The starting design, an 86-residue helical minibinder, lay with its second helix across archaeal ribonuclease P protein component 1 and its first helix alongside.

Target sequence: MEFNKKRLAISELIGLDVKIIESENRLNMGIKGKIIDETKNMFIIKTKETRKKIIKDQCVFEFKFNGKNIQINGKSLSVRPEERIKQR

Starting binder sequence: SEADELLDEFVEVAKGLIEELKRVGGSKEEVERLERKGKVLLRLFSAEVSMLDVSDEERRRMFNRFMNLMRHEFFELLEEVRRRHQ

Folding the sequences together gives this model.
């Protein structure tokens, strides 16, 4: 089936390591792991122990790029990946 | 300004990716990894610019400046390297 190919092509964030550095839900503070799925409003993040469903709007995320860190407000990520690809 | 600081931050990260691409001699896997990082950087930049309190003209100008950097310095080089490896 070709569905995995389409999904991968439209979500560049799947597979990236991420850390939650601020959250309205304090239980999410400091969670780090790998993004394994994404919807408009949520990430699924795999930690060492479990999978966490994380509401983007509640969090500030940290992404690493070649030894540098970029902090991203999760509200800015609350759009479907395919919608942004079409606009670009 | 906040807009200038945002652009400077992302340009510095982009320059790091471009330098790494220039050093990579080689494996298809390393080129694909760098391509993915470049696409992520573009998405993250677009997301942050969309939230800035600036005019639509300034937002478009910022996006075009960063897109031109990435197109001409990163993605064109990436495609050339990819073609060399078939």
């Amino acid at each position: 089936m070709e569905f995995n190919k389409k999904r991968l092509a439209i979500s560049e964030l799947i597979g990236l390591d991420v850390k939650i550095i601020e959250s309205e839900n304090r239980l999410n503070m400091g969670i780090k792991g790998k993004i394994i799925d994404e919807t408009k409003n949520m990430f699924i993040i795999k930690t060492k122990e479990t999978r966490k469903k994380i509401i983007k709007d509640q969090c500030v995320f940290e992404f690493k790029f070649n030894g540098k860190n970029i902090q991203i407000n999760g509200k800015s990520l609350s759009v479907r990946p395919e919608e942004r690809i079409k606009q670009r | 300004s906040e807009a200038d600081e945002l652009l400077d931050e992302f340009v510095e990260v982009a320059k790091g990716l471009i330098e790494e691409l220039k050093r990579v001699g080689g494996s298809k896997e390393e080129v694909e990894r760098l391509e993915r990082k470049g696409k992520v950087l573009l998405r993250l930049f677009s997301a942050e610019v969309s939230m800035l309190d600036v005019s639509d003209e300034e937002r478009r100008r910022m996006f075009n400046r960063f897109m031109n950097l990435m197109r001409h310095e990163f993605f064109e080089l990436l495609e050339e390297v990819r073609r060399r490896h078939q």

Binder F10, V13, V40 and L44 covered a hydrophobic patch formed by target L13, L16, F63, F65, I70 and I72. Nearby, binder R43 formed a salt bridge with target E38, and binder M51 rested against target K75 and S76. All structures and binding changes described here were computed, not measured. Each variant was made from the best binder so far, termed the reference, and compared with it.

The first variant combined V13→R and L17→M. V13 had packed against target F65, K68 and I70, while L17 grazed target N66. The predicted outcome was a large loss of affinity. No reliable pose emerged, possibly because charged arginine suited the largely hydrophobic site poorly.

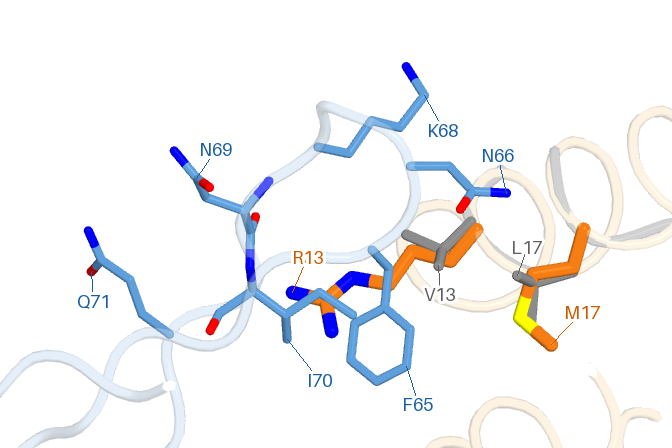
V13→R and L17→M overlaid on the reference pose near target F65, K68 and I70, with old side chains gray, new ones orange and target residues blue. Throughout, dashed lines are the polar contacts of just the one model drawn; some don't hold up in repeat predictions, and the text doesn't count them.

E9→V and M51→Q replaced a glutamate that brushed target N69 and I70 and the methionine against target K75 and S76. This variant was predicted to bind far worse. Its placement was uncertain; polar glutamine may have been a poor substitute for methionine's packing.

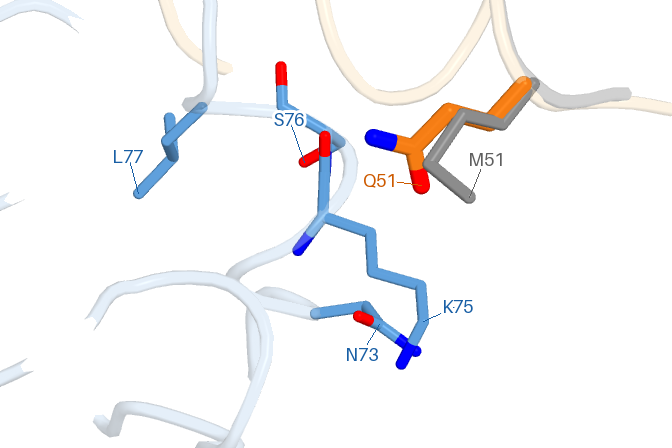
M51→Q overlaid on the reference pose beside target K75 and S76.

R36→L was paired with L44→V. R36 had hydrogen-bonded to the backbone of target E12 and I14, and L44 had contacted target F63, F65 and I72. The computed effect on binding was strongly negative, with no dependable pose. Leucine's side chain cannot form hydrogen bonds and valine has a shorter reach, so either mutation could have been responsible.

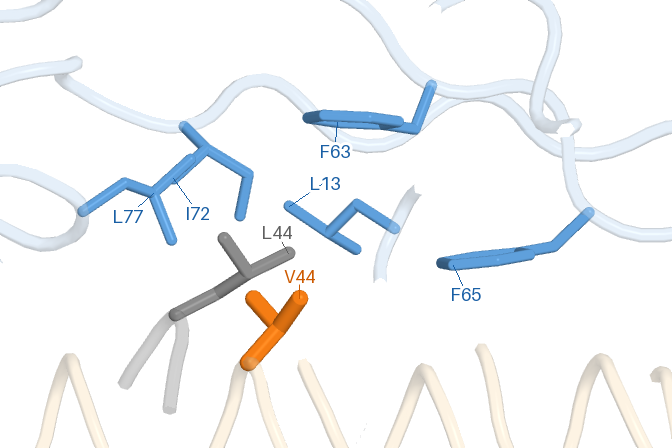
L44→V among target F63, F65 and I72.

K37→Q and A47→G altered a lysine that lay on target F65 and hydrogen-bonded to target N66, and an alanine against target S76. Following these mutations, the modelled complex was far more stable, and the variant became the reference. Q37 retained the packing without the hydrogen bond, and G47 only skimmed target S76. Binder E9 and R43 gained packing on target I70 and S11, respectively, perhaps reflecting a better-seated binder, although neither mutation was isolated.

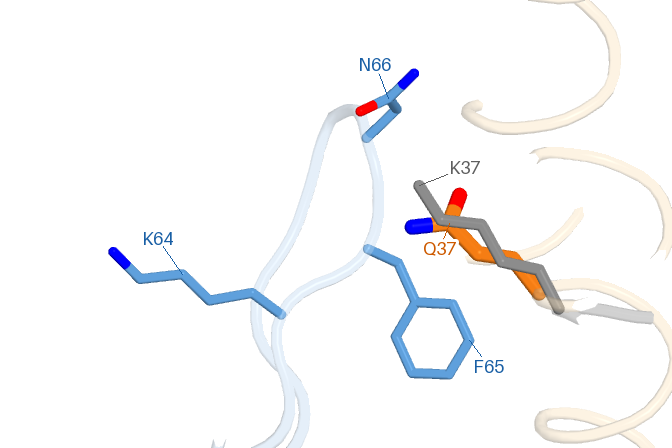
K37→Q beside target F65 and N66.

The next variant carried E9→D, F10→H and L41→S. E9 and F10 had both leaned on target I70, and L41 on target F65. A large drop in affinity was predicted. The binder could not be placed with confidence, plausibly because two side chains facing the hydrophobic patch had become polar.

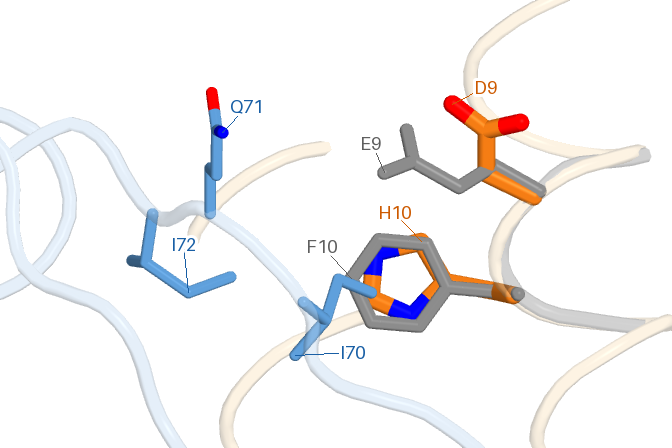
E9→D and F10→H overlaid on the reference pose near target I70 and I72.

E9→A shortened the side chain against target I70, while R43→I removed an arginine that touched target S11 and L13 and paired with target E38. The variant was expected to bind about as well, and the reference was retained. A9 barely reached target I70, I43 packed against target E12 and R84, and binder F10 gained target I72. New packing and relief of repulsion from target K56 may have offset the lost salt bridge.

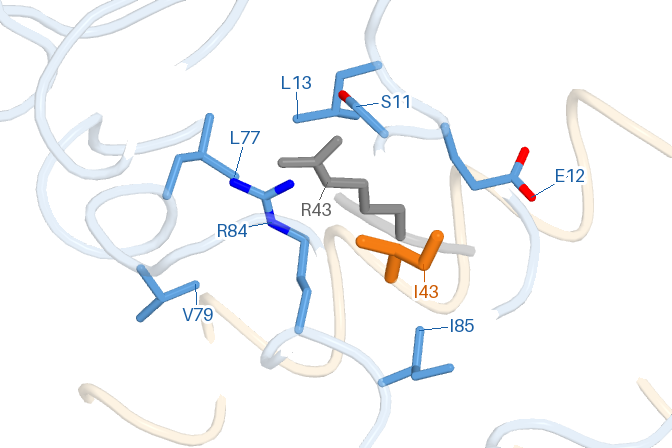
R43→I near target E12, L13 and R84.

F10→L and L34→Q changed residues that had, respectively, packed against target I70 and grazed target N66. The predicted effect on binding was negative. L10 kept only marginal contact, Q34 had no steady partner, and binder L44 lost target F63. Leucine probably covered the patch less fully than the aromatic ring.

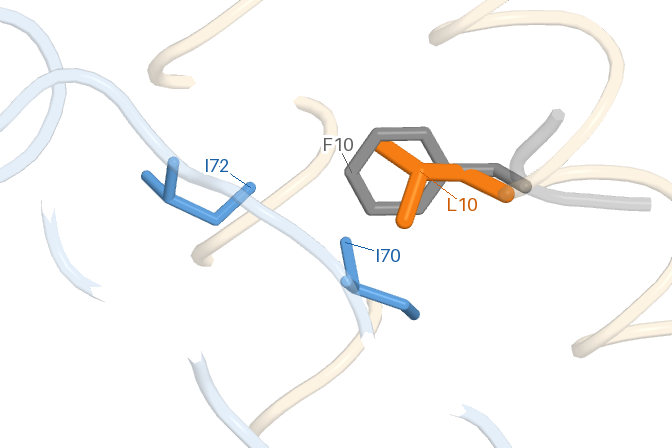
F10→L beside target I70 and I72.

Binder E12→M was combined with E48→K. The former glutamate had brushed target K68; the latter had rested on target I72 and hydrogen-bonded to target S76 and the N73 backbone. After these mutations, the computed complex was less stable. M12 remained peripheral, while K48 kept the packing but exchanged those bonds for one to the target Q71 backbone. A positive charge may also have been unwelcome near target K75.

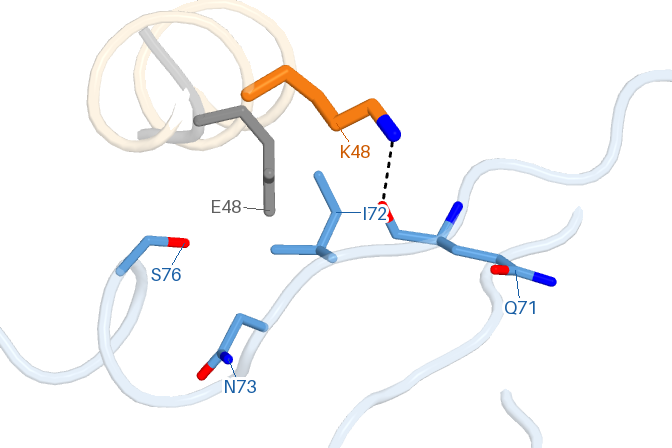
E48→K with target Q71, I72, N73 and S76.

Q37→I and G47→N replaced the glutamine on target F65 and the glycine skimming target S76. The prediction was a steep loss of affinity. No trustworthy pose was available to explain it, although β-branched isoleucine and asparagine are both imperfect helix residues.

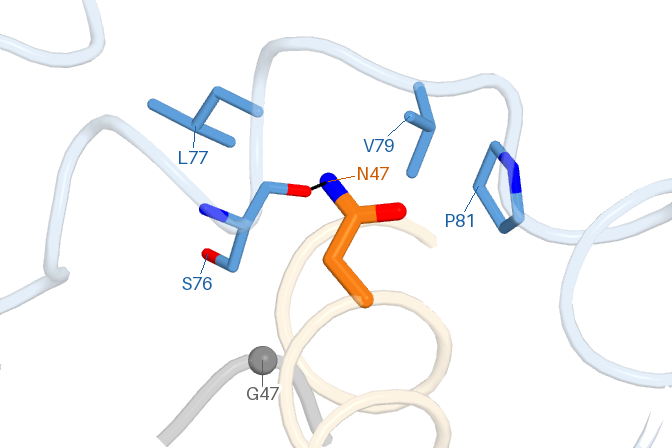
G47→N near target S76, L77 and V79.

E9→A returned alongside Q37→F, at positions contacting target I70 and F65, respectively. This variant was predicted to bind better and became the reference. In a shifted pose, A9 made no steady contact, F37 spread over target F65, N66 and K68, and binder L44 gained target L13 and I70. This broader packing may have outweighed contacts lost by binder F10 and V13.

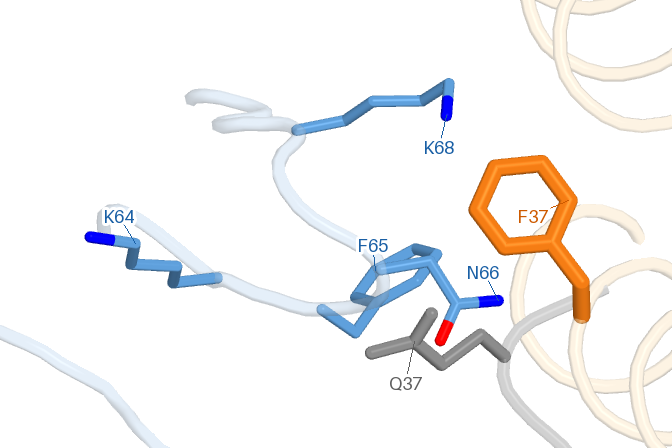
Q37→F beside target F65, N66 and K68.

D8→E and G47→Q lengthened a residue with no steady target partner and the glycine near target S76. Their modelled effect on binding was unfavorable. Yet E8 formed a salt bridge with target K5, and Q47 hydrogen-bonded to the backbone of target S76 and V79. Binder R36 lost its bond to the target E12 backbone, but the contacts did not clearly explain the result.

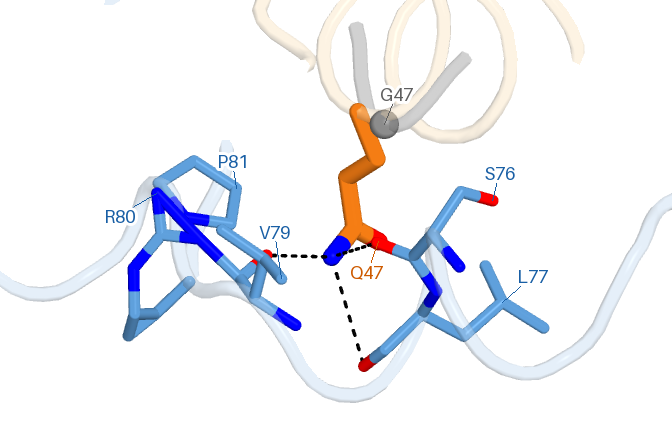
G47→Q with target S76, L77 and V79.

A9→Q and F37→Q replaced an alanine without lasting contacts and the ring covering target F65, N66 and K68. The resulting complex was predicted to be far less stable. Q9 met target I70 and Q37 retained target F65, but the pose shifted and binder L44 lost target L13 and I70. Reduced packing around L44 may have contributed.

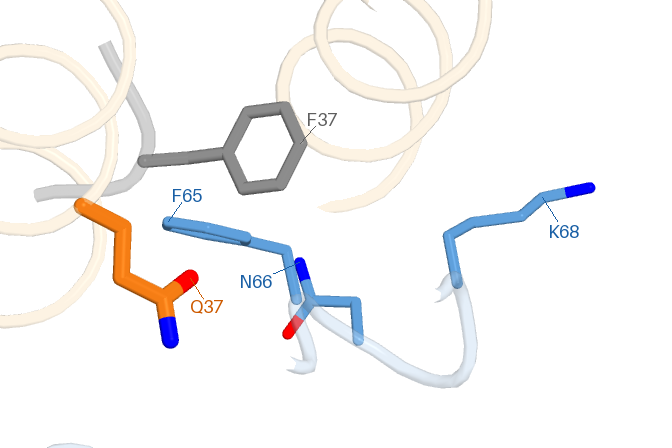
F37→Q near target F65, N66 and K68.

F10→L was next paired with F66→L. In this reference F10 had no steady contact, whereas F66, on the third helix, lay against target I70. Predicted affinity fell sharply. Neither leucine held the target, and although binder F45 gained target I70 and I72, binder E48, M51 and L69 all lost packing. The smaller side chains may have disturbed how the helices met the target.

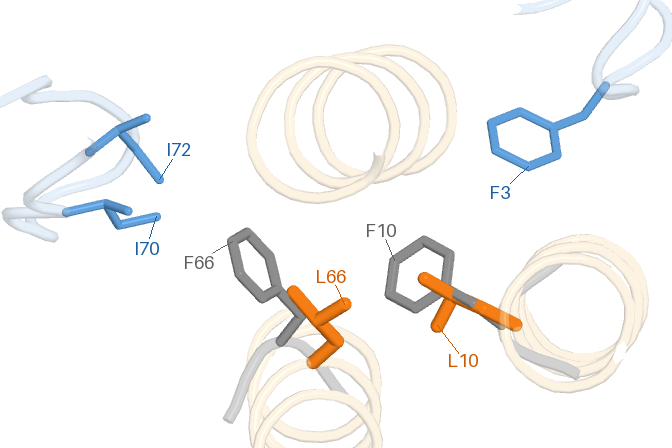
F66→L and F10→L with target F3, I70 and I72.

K39→L and L41→Q changed a lysine lightly touching target R7 and E12 and a leucine against target F65. The variant was computed to bind far worse and had no well-defined pose. As with L41→S, polarity beside target F65 was a plausible cause, though neither mutation was tested alone.

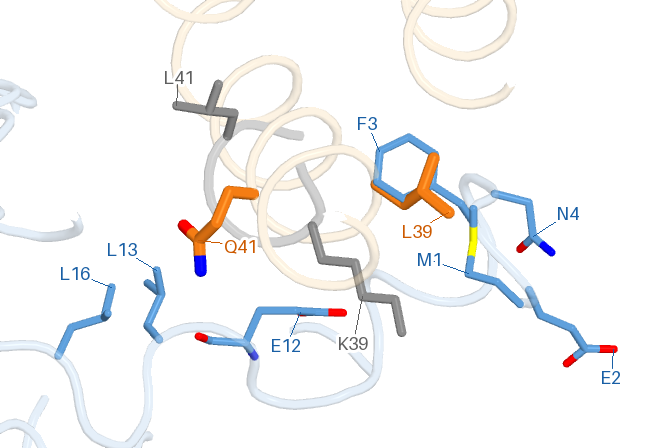
L41→Q and K39→L overlaid on the reference pose, with target F3, E12, L13 and L16.

Another variant combined E5→R, F37→Q and V40→A. E5 had no steady partner, F37 covered target F65, N66 and K68, and V40 touched target L16 and F65. The predicted effect on binding was positive, making this the reference. The pose shifted: R5 remained free, Q37 lay on target F65 and hydrogen-bonded to target N66, and A40 met target E12 and F65. Binder F10 engaged target I70 and I72, and binder V13 regained target F65. The smaller residue at position 40 may have let the first helix settle back, and the value of F37→Q appeared to depend on context.

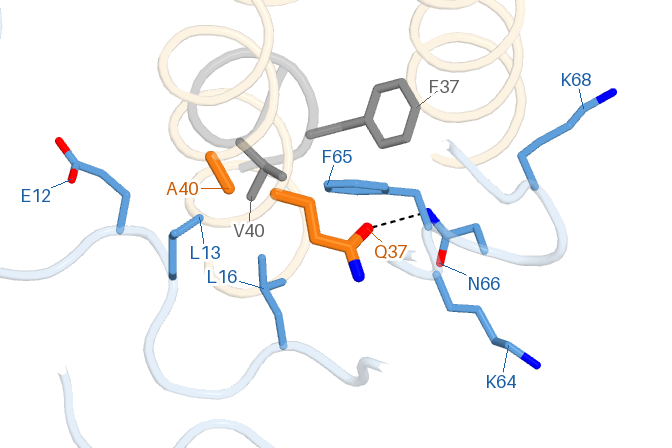
V40→A and F37→Q near target E12, F65 and N66.

L42→V, at a position without steady target contact, accompanied G47→Q at the edge of target S76. With these mutations, the modelled complex was less stable. V42 stayed uninvolved, while Q47 again bonded to the backbone of target S76 and V79. Binder Q37 lost its hydrogen bond to target N66, and binder E48 its bond to the target N73 backbone, suggesting that bulk at position 47 displaced the helix.

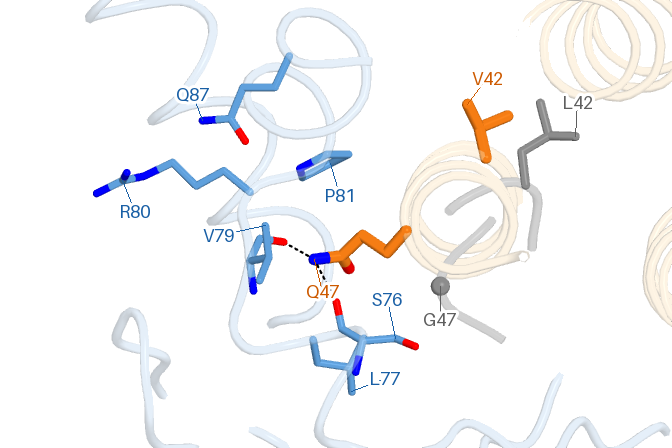
G47→Q and L42→V with target S76, L77, V79 and P81.

The best design overall carried E5→R, E9→A, K37→Q, V40→A and A47→G. It had a confidently modelled interface and was predicted to bind far better than the starting design.

Final binder sequence: SEADRLLDAFVEVAKGLIEELKRVGGSKEEVERLERQGKALLRLFSGEVSMLDVSDEERRRMFNRFMNLMRHEFFELLEEVRRRHQ

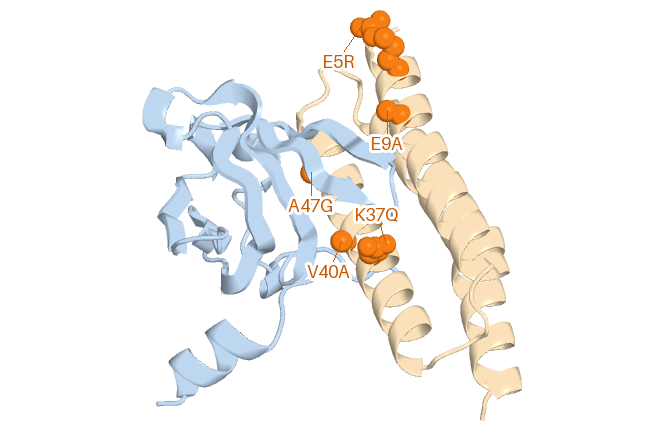
The final complex, with the target pale blue, the binder pale orange and side chains differing from the start shown as orange spheres.

The predictions favored hydrophobic coverage of target F65, I70 and I72, supplied by binder F10, V13, L17, L41 and L44. Around this core they favored glutamate at binder position 48 for hydrogen bonds to target N73 and S76, methionine at 51, and small residues at 40 and 47. Binder position 37 accepted glutamine or phenylalanine depending on its neighbors, and the salt bridge from binder R43 appeared replaceable. Because mutations came in groups, these individual preferences remained inferences. The changes to avoid were polar or shorter side chains at binder positions 10, 13, 41 and 44, charge reversal at 48, and larger residues at 47, even when they added hydrogen bonds.